Side-chain replacements in a minibinder for glycine cleavage system H protein

The target was the H protein of the glycine cleavage system, a small carrier whose lipoyl arm shuttles intermediates between enzymes.

Target sequence: MTSVRYTKDHEYVRVEGDVAVVGISDYAQQQLGDVVFVELPEIGKVVTKGGEAAVVESVKAASEVYAPLSGEVVEVNSELEGAPGLVNEAPEGKGWFMKLKLSNPAELDELLNEHAYKDFLDTLA

Starting binder, 67 residues: SSEEVEHLRRVLERQLEIVVRRENDRLFDWFEEFLEDLIRRYPEYRDVLEEILERLEEARRRIEAAQ

Folding the sequences together gives this model.
């Protein structure tokens, strides 16, 4: 699976087998402004869809990052510790946050595909 | 506001600690450039940003002097 899916809270998911790569969308980083710090979860943390997974802190705001899918954190992007600006520069690339081993893959059906996410963003304008 | 400044100070102090602890020249360069850019774009936060930048440069000087 190479398609990207999104939540209405602006998290994205890119699925690679039973592992999901999670971060925040380009829209989200634009709304936050310059990211200064990211609180990533510990490896081994079990999250439920919609539960708290990370915190992004920008110059003007802090924002919760919610787990887009239920699972276990198996990897975190340790580069964000020293270079949080990667979230602004490449949010859907090198600015990824964590990888979840999915416990309930059916939850993917609840997420927005790229087209639906774009339509959703248009309603916010 | 004082709440926004205190939030920013806390977050920047955490980042400063990480950069200093790692003693990595590329991270020092990145954080210095990042702070200088923020000073230009957020004049309302200039005082706290300049304070953190000064602390970063002082920490770098101390590390270099100990080598």
């Amino acid at each position: 699976m190479t398609s990207v899916r999104y939540t209405k809270d602006h998290e994205y998911v890119r699925v690679e087998g039973d592992v999901a790569v999670v971060g925040i969308s380009d829209y989200a980083q634009q709304q936050l402004g310059d990211v200064v710090f990211v609180e990533l979860p510990e490896i081994g943390k079990v999250v439920t869809k919609g539960g708290e997974a990370a915190v992004v802190e920008s110059v003007k705001a802090a924002s919760e990052v919610y787990a887009p899918l239920s699972g276990e954190v198996v990897e975190v992007n340790s580069e964000l510790e020293g270079a949080p600006g990667l979230v602004n520069e490449a949010p859907e690339g090198k600015g990824w946050f964590m990888k979840l081993k999915l416990s309930n893959p059916a939850e993917l059906d609840e997420l927005l595909n790229e087209h639906a996410y774009k339509d959703f963003l248009d309603t916010l304008a | 506001s004082s709440e926004e400044v205190e939030h920013l100070r806390r977050v920047l102090e955490r980042q400063l600690e990480i950069v200093v602890r790692r003693e990595n020249d590329r991270l020092f360069d990145w954080f210095e450039e990042f702070l200088e850019d923020l000073i230009r774009r957020y004049p309302e936060y200039r005082d706290v940003l300049e304070e953190i930048l000064e602390r970063l440069e002082e920490a770098r000087r101390r590390i270099e002097a100990a080598q």

The site on the target combined a hydrophobic patch (Val36, Phe37, Val59) with acidic side chains (Asp34, Glu39, Glu57) and a partly helical stretch from Glu81 to Pro84. The binder met it with its first two helices and the loop after the second. All structures and outcomes here were computed, and none was measured. Each step modified the working design, meaning the best sequence up to that point.

Step 1. The binder bearing Y42R was predicted to stick to the target less well than the working design, here the starting sequence. In the binder's loop, Tyr42 had hydrogen-bonded to target Asp34 and rested against Val59. Arginine could in principle pair with the aspartate, but may be a poor substitute for a ring beside a valine. The variant had no reliable pose in which to check this, and Tyr42 stayed.

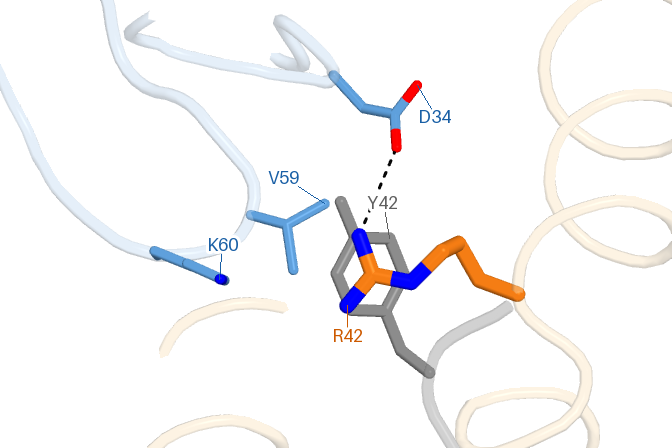
Y42R near target Asp34, Val59 and Lys60, with the old side chain in gray, the new one in orange and target residues in blue. In every panel, a dashed line is a polar contact in that particular model; the text counts only contacts that most of the models share.

Step 2. The sequence containing R14K/Y42L was predicted to bind more loosely. On the binder's first helix, Arg14 had lain against target Phe37 while forming salt bridges with Glu39 and Glu57. Lysine keeps the charge without the broad guanidinium group, and leucine lacks the hydroxyl that Tyr42 offered to Asp34. Either loss could have mattered, but the placement of the variant was uncertain. Neither replacement was kept.

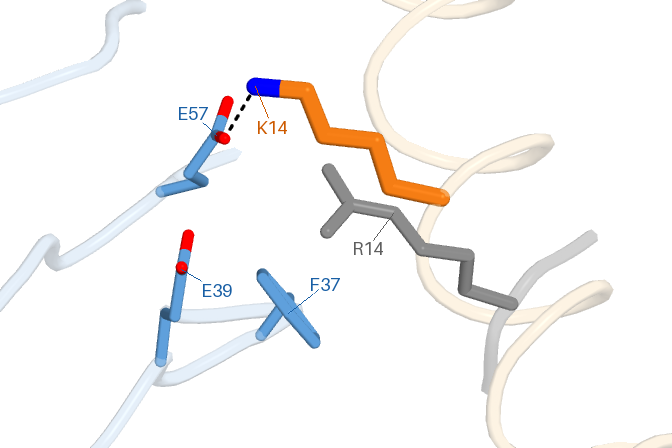
R14K beside target Phe37, Glu39 and Glu57.

Step 3. Predicted binding after L8I/E44D was reduced. Leu8, on the first helix, had packed against target Val59, whereas Glu44 in the binder's loop had no consistent partner on the target. Isoleucine branches closer to the backbone than leucine and might fit the helix or the valine less well. With two changes and no dependable pose, the cause remained open, and the pair was dropped.

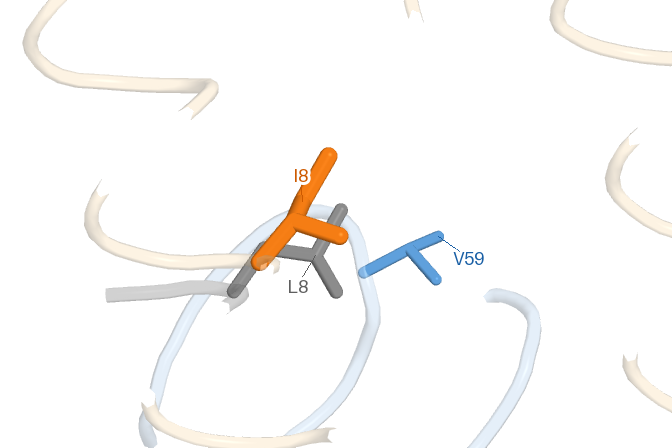
L8I next to target Val59.

Step 4. With R22F/R41Y, the binder was expected to hold the target less well than the working design. Arg22 on the first helix had formed a salt bridge with target Glu81, and Arg41 on the second with Asp34. Neither aromatic residue can supply that charge pairing. The variant could not be placed with confidence, neither replacement could be blamed individually, and both arginines remained.

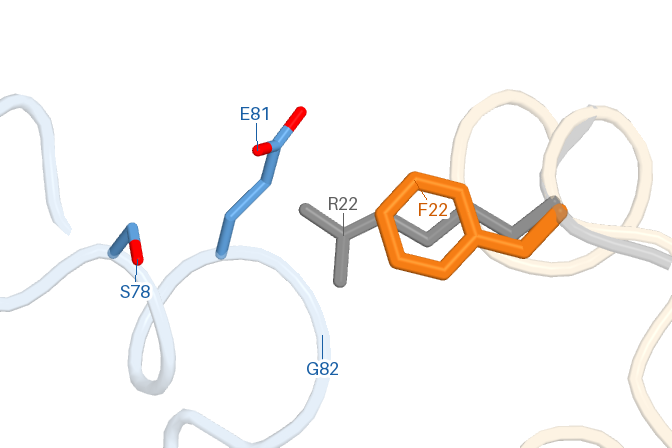
R22F near target Ser78, Glu81 and Gly82, with the variant laid onto the earlier design's pose.

Step 5. The sequence containing R41D/Y42R bound more loosely in the prediction and was set aside. Both original binder residues had engaged target Asp34, and Tyr42 had also touched Val59. An aspartate at position 41 would face a like charge, a plausible penalty. However, Y42R had already lowered predicted binding alone, and no trustworthy pose emerged to show what the aspartate added.

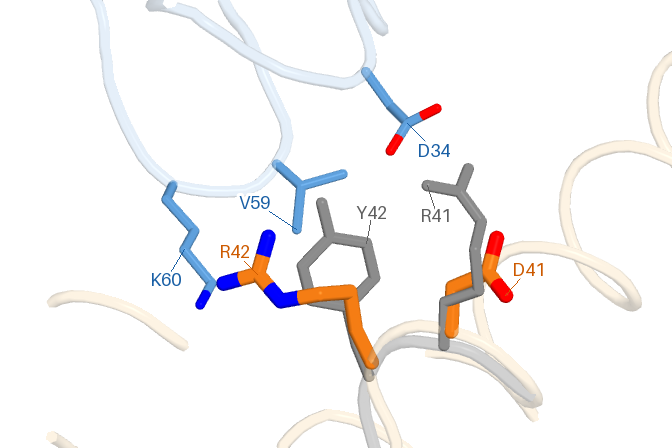
R41D/Y42R near target Asp34, Val59 and Lys60, with the variant laid onto the earlier design's pose.

Step 6. Binding after I18L was computed to be weaker. Ile18, on the binder's first helix, had packed against target Glu81. Leucine has the same size and a similar hydrophobicity, so branching may have mattered here. The variant lacked a well-defined pose, leaving the contacts unable to explain the result, and isoleucine was retained.

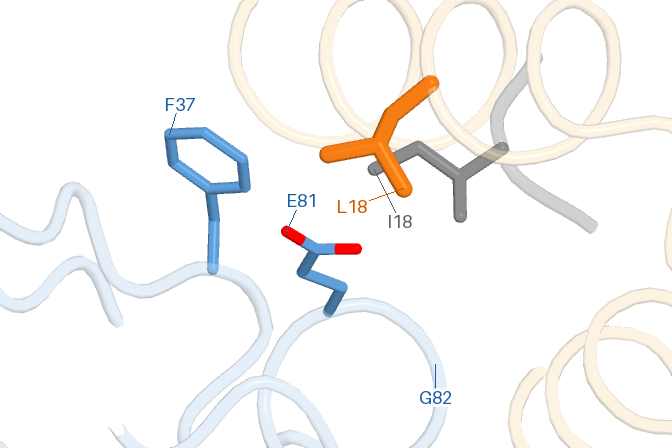
I18L among target Phe37, Glu81 and Gly82.

Step 7. The binder bearing H7D was predicted to stick less well than the working design. His7, early in the first helix, had hydrogen-bonded to the backbone of target Ser58. Aspartate is shorter, normally cannot donate a hydrogen bond, and would bring negative charge close to target Glu57. Repulsion was a reasonable inference, although the variant's pose was unresolved. The starting sequence remained the working design.

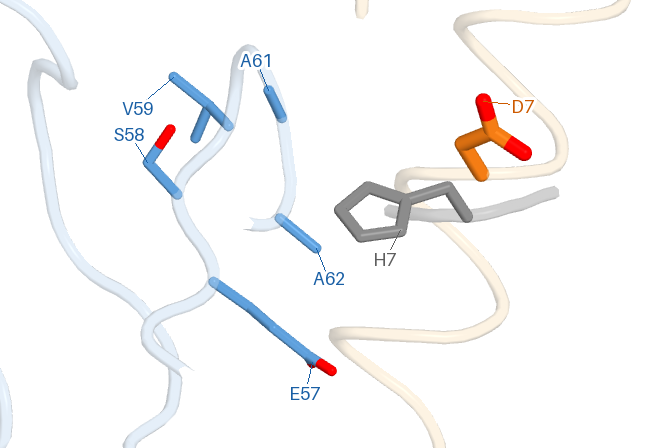
H7D facing target Glu57, Ser58, Val59, Ala61 and Ala62.

Step 8. The sequence containing W30H was predicted to bind with about the same tightness. On the second helix, Trp30 had covered target Ala83 and Pro84, while the smaller histidine only grazed Gly82 and Ala83. Elsewhere, binder Tyr42 gained packing on Asp34, Arg14 lost its salt bridge to Glu39, and binder Asp37 no longer sat close to the like-charged Asp34. These shifts may have balanced out, or the large ring may have contributed little. Trp30 was left in place.

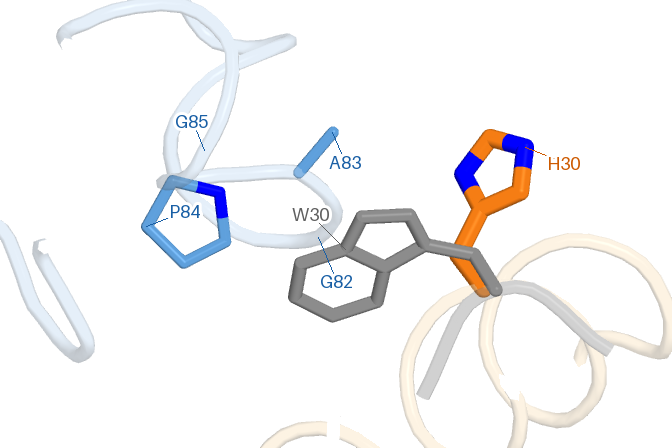
W30H beside target Gly82, Ala83, Pro84 and Gly85.

Step 9. Predicted binding after H7R/F34M improved. Arg7 kept the hydrogen bond that histidine had made to the backbone of target Ser58, added one to the backbone of Val59, formed a salt bridge with Glu57 and packed on Ala61. A long, positive hydrogen-bond donor appeared well suited to this mix of acid and exposed backbone. On the second helix, Met34 packed on target Val36 as phenylalanine had, and binder Trp30 gained contact with Gly82. The new contacts pointed toward arginine, but the step did not separate the two replacements. Both entered the working design.

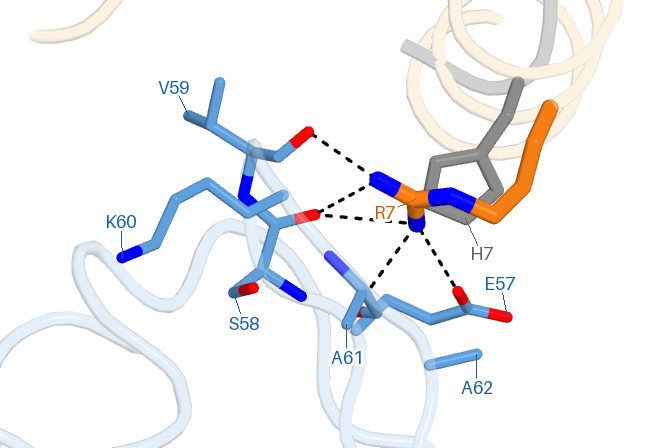
H7R against the target segment from Glu57 to Ala62.

Step 10. The binder bearing L27K was expected to stick about as well as the working design. Leu27, on the second helix, had packed on target Gly82, and lysine did the same, presumably through its hydrocarbon stem. Its charge found no salt-bridge partner on the target. The position seemed to have no particular need for leucine, but with no gain the replacement was not adopted.

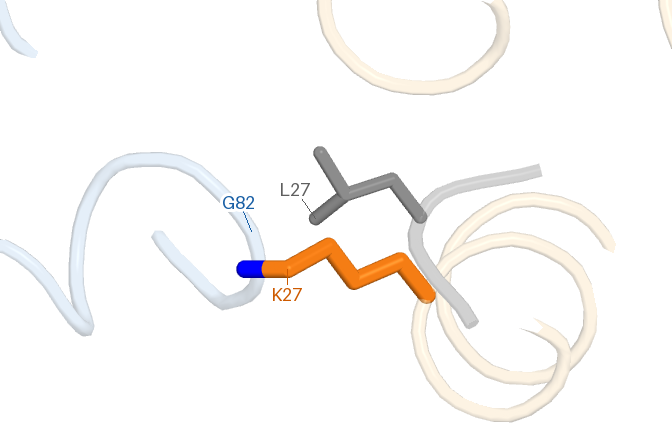
L27K next to target Gly82.

Step 11. The sequence containing R22S/F31M was predicted to bind more tightly. Serine gave up the salt bridge from binder Arg22 to target Glu81 and made no lasting contact of its own. Position 31, on the second helix, had no steady contact with the target as either phenylalanine or methionine. Binder Trp30 meanwhile exchanged Gly82 and Pro84 for target Leu86 and Glu89. The contacts did not readily explain the gain, which may have come from altered packing within the binder. Both replacements were carried forward, and the Arg22 salt bridge was evidently dispensable in this combination.

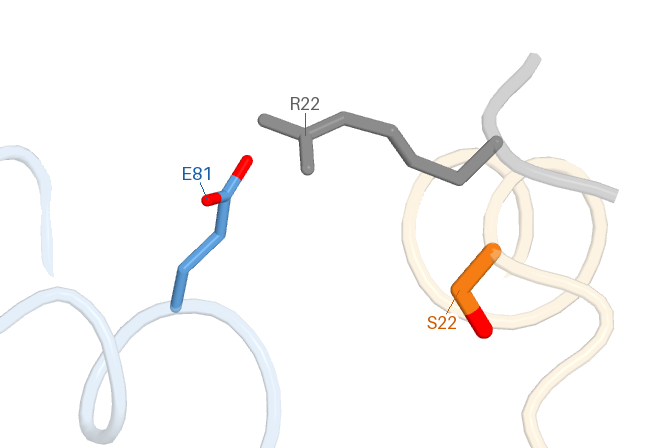
R22S near target Glu81.

Step 12. Binding after L27A was computed to be stronger. Where leucine had packed on target Gly82, alanine made only glancing contact. Binder Val11 gained packing on Val36, while Gln15 lost a hydrogen bond to the Gly82 backbone and Trp30 lost Leu86. Since long lysine had been neutral here, a small, helix-favoring residue may have let the binder settle more comfortably against the target. Ala27 joined the working design.

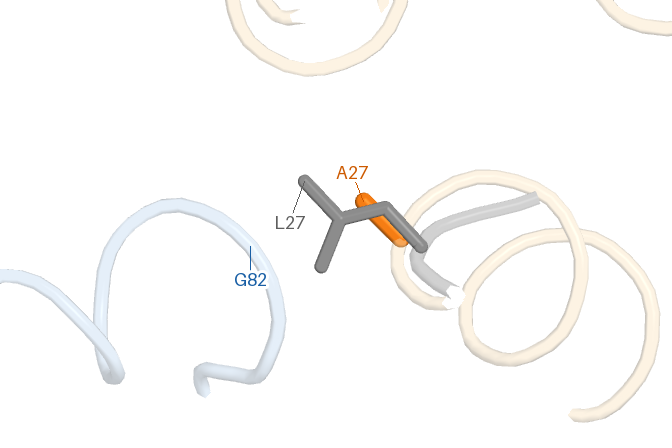
L27A next to target Gly82.

Step 13. With V11A, the binder was predicted to stick better than the working design. Val11, on the first helix, had packed against target Val36, Phe37 and Glu57, and alanine kept only Glu57. Binder Arg7, one helical turn away, gained a hydrogen bond to the backbone of Ala61. Removing bulk may have allowed the helix a closer approach, and alanine also suits a helix better than valine does. The replacement was kept.

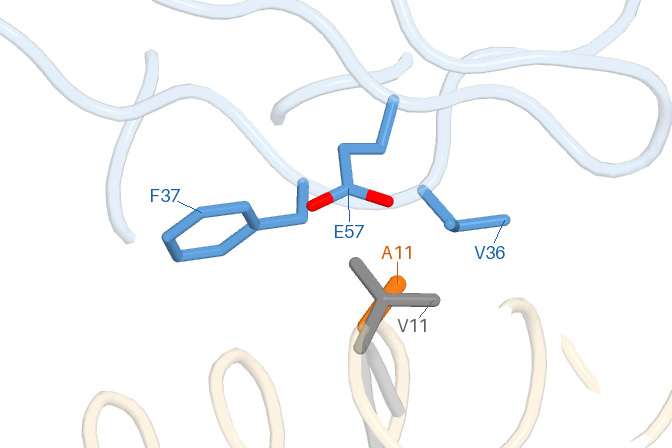
V11A facing target Val36, Phe37 and Glu57.

Step 14. The sequence containing Q15M was predicted to bind much more loosely. Gln15, on the first helix, had hydrogen-bonded to the backbone of target Glu81 and packed on Pro84. Methionine, similar in length, preserved the proline contact but had no amide to make the bond. That implicated the polar tip of glutamine in the large drop, and Gln15 stayed.

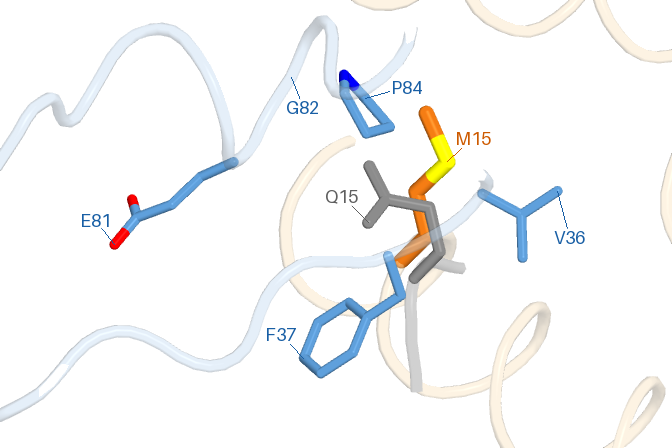
Q15M among target Val36, Phe37, Glu81, Gly82 and Pro84.

Step 15. Predicted binding after R7M was reduced. Binder Arg7 had paired with target Glu57, packed on Ala61 and hydrogen-bonded to the backbone of Ser58, Val59 and Ala61. Methionine merely brushed Glu57 and Ala62. Together with the aspartate result, this suggested that the position benefited from positive charge and hydrogen-bond donors, which length alone could not replace. Arginine was retained.

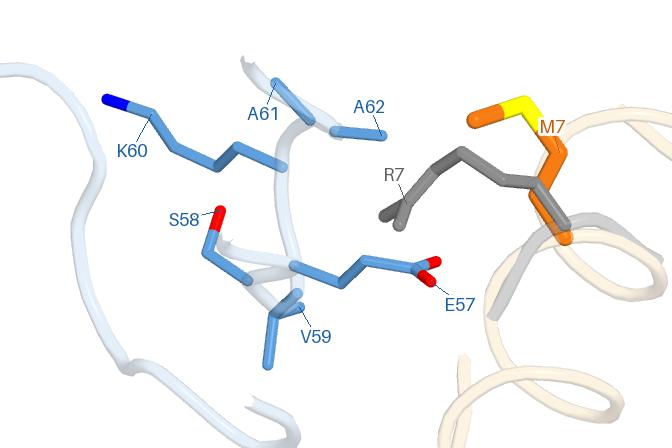
R7M against the target segment from Glu57 to Ala62.

Step 16. The binder bearing A11F was expected to stick far less well than the working design. Phenylalanine kept alanine's contact with target Glu57 and added Phe37, but binder Arg7 lost its hydrogen bond to the Ala61 backbone and Arg14 lost its salt bridge to Glu57. The ring probably crowded these neighbors, consistent with alanine having outperformed valine. The working design kept Ala11.

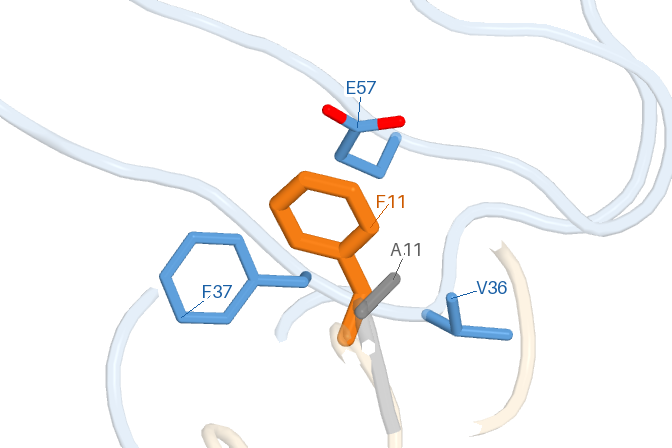
A11F facing target Val36, Phe37 and Glu57.

Step 17. The sequence containing Q15A bound much more loosely in the prediction and was discarded. Alanine touched target Phe37 but lost both glutamine's hydrogen bond to the Glu81 backbone and its packing on Pro84. Methionine had kept that packing and also suffered a large drop, so the missing hydrogen bond was the likeliest common cause.

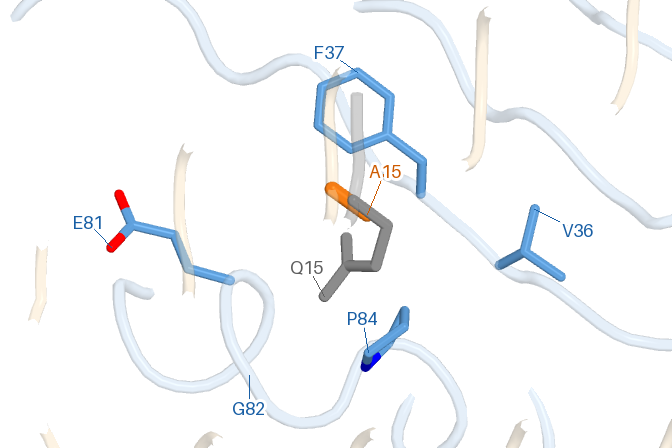
Q15A among target Val36, Phe37, Glu81, Gly82 and Pro84.

Step 18. Predicted binding after R41K was essentially unchanged. On the second helix, lysine maintained arginine's salt bridge with target Asp34, and binder Asp37 was no longer close to that like charge. Either basic side chain appeared adequate here. With no clear advantage to lysine, Arg41 stayed.

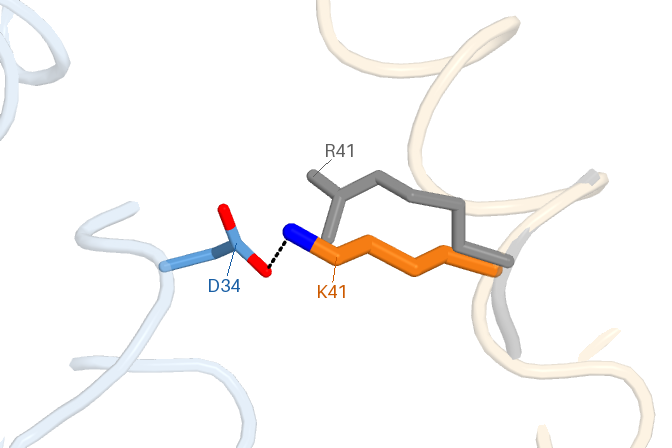
R41K beside target Asp34.

The best design overall was the one reached at step 13, carrying H7R/V11A/R22S/L27A/F31M/F34M. Its interface was modelled with confidence, and its predicted binding was far better than that of the starting binder.

Final sequence: SSEEVERLRRALERQLEIVVRSENDRAFDWMEEMLEDLIRRYPEYRDVLEEILERLEEARRRIEAAQ

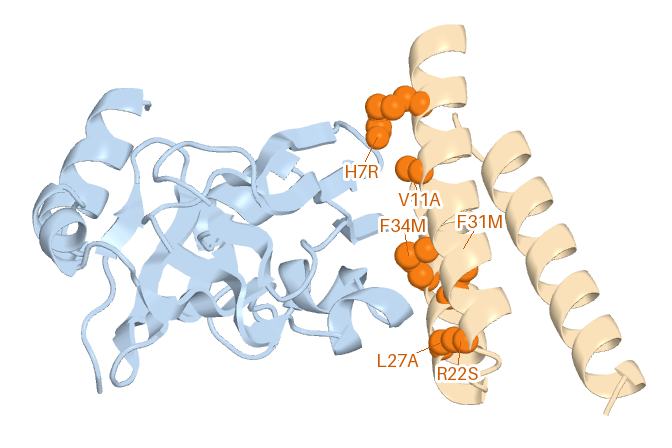
The whole final complex, with the target in pale blue, the binder in pale orange and side chains that differ from the start as orange spheres.

Against this target, the predictions favored a first helix that presented polar side chains around a small central residue. Binder position 15 preferred glutamine, reaching the backbone of target Glu81, and position 7 preferred arginine, engaging Glu57 and the neighboring loop backbone. Alanine did best between them at position 11, and also at position 27, opposite target Gly82. Arg14 linked target Glu39 and Glu57 across Phe37, although it was never changed alone.

Hydrophobic contact in the final model came from binder Leu12 and Met34 on target Val36, Ile18 on Phe37 and Glu81, and Leu8, Leu38, Tyr42 and Tyr45 on Val59. Of these, only Ile18 and Tyr42 were replaced singly, and each fared better than its substitute. Target Asp34 was served by binder Tyr42 and by either arginine or lysine at position 41, while position 30 tolerated a smaller ring. The predictions argued against nonpolar residues at binder positions 7 and 15, an acid at position 7, arginine at position 42, and bulk at position 11, where extra packing came at the expense of nearby polar contacts.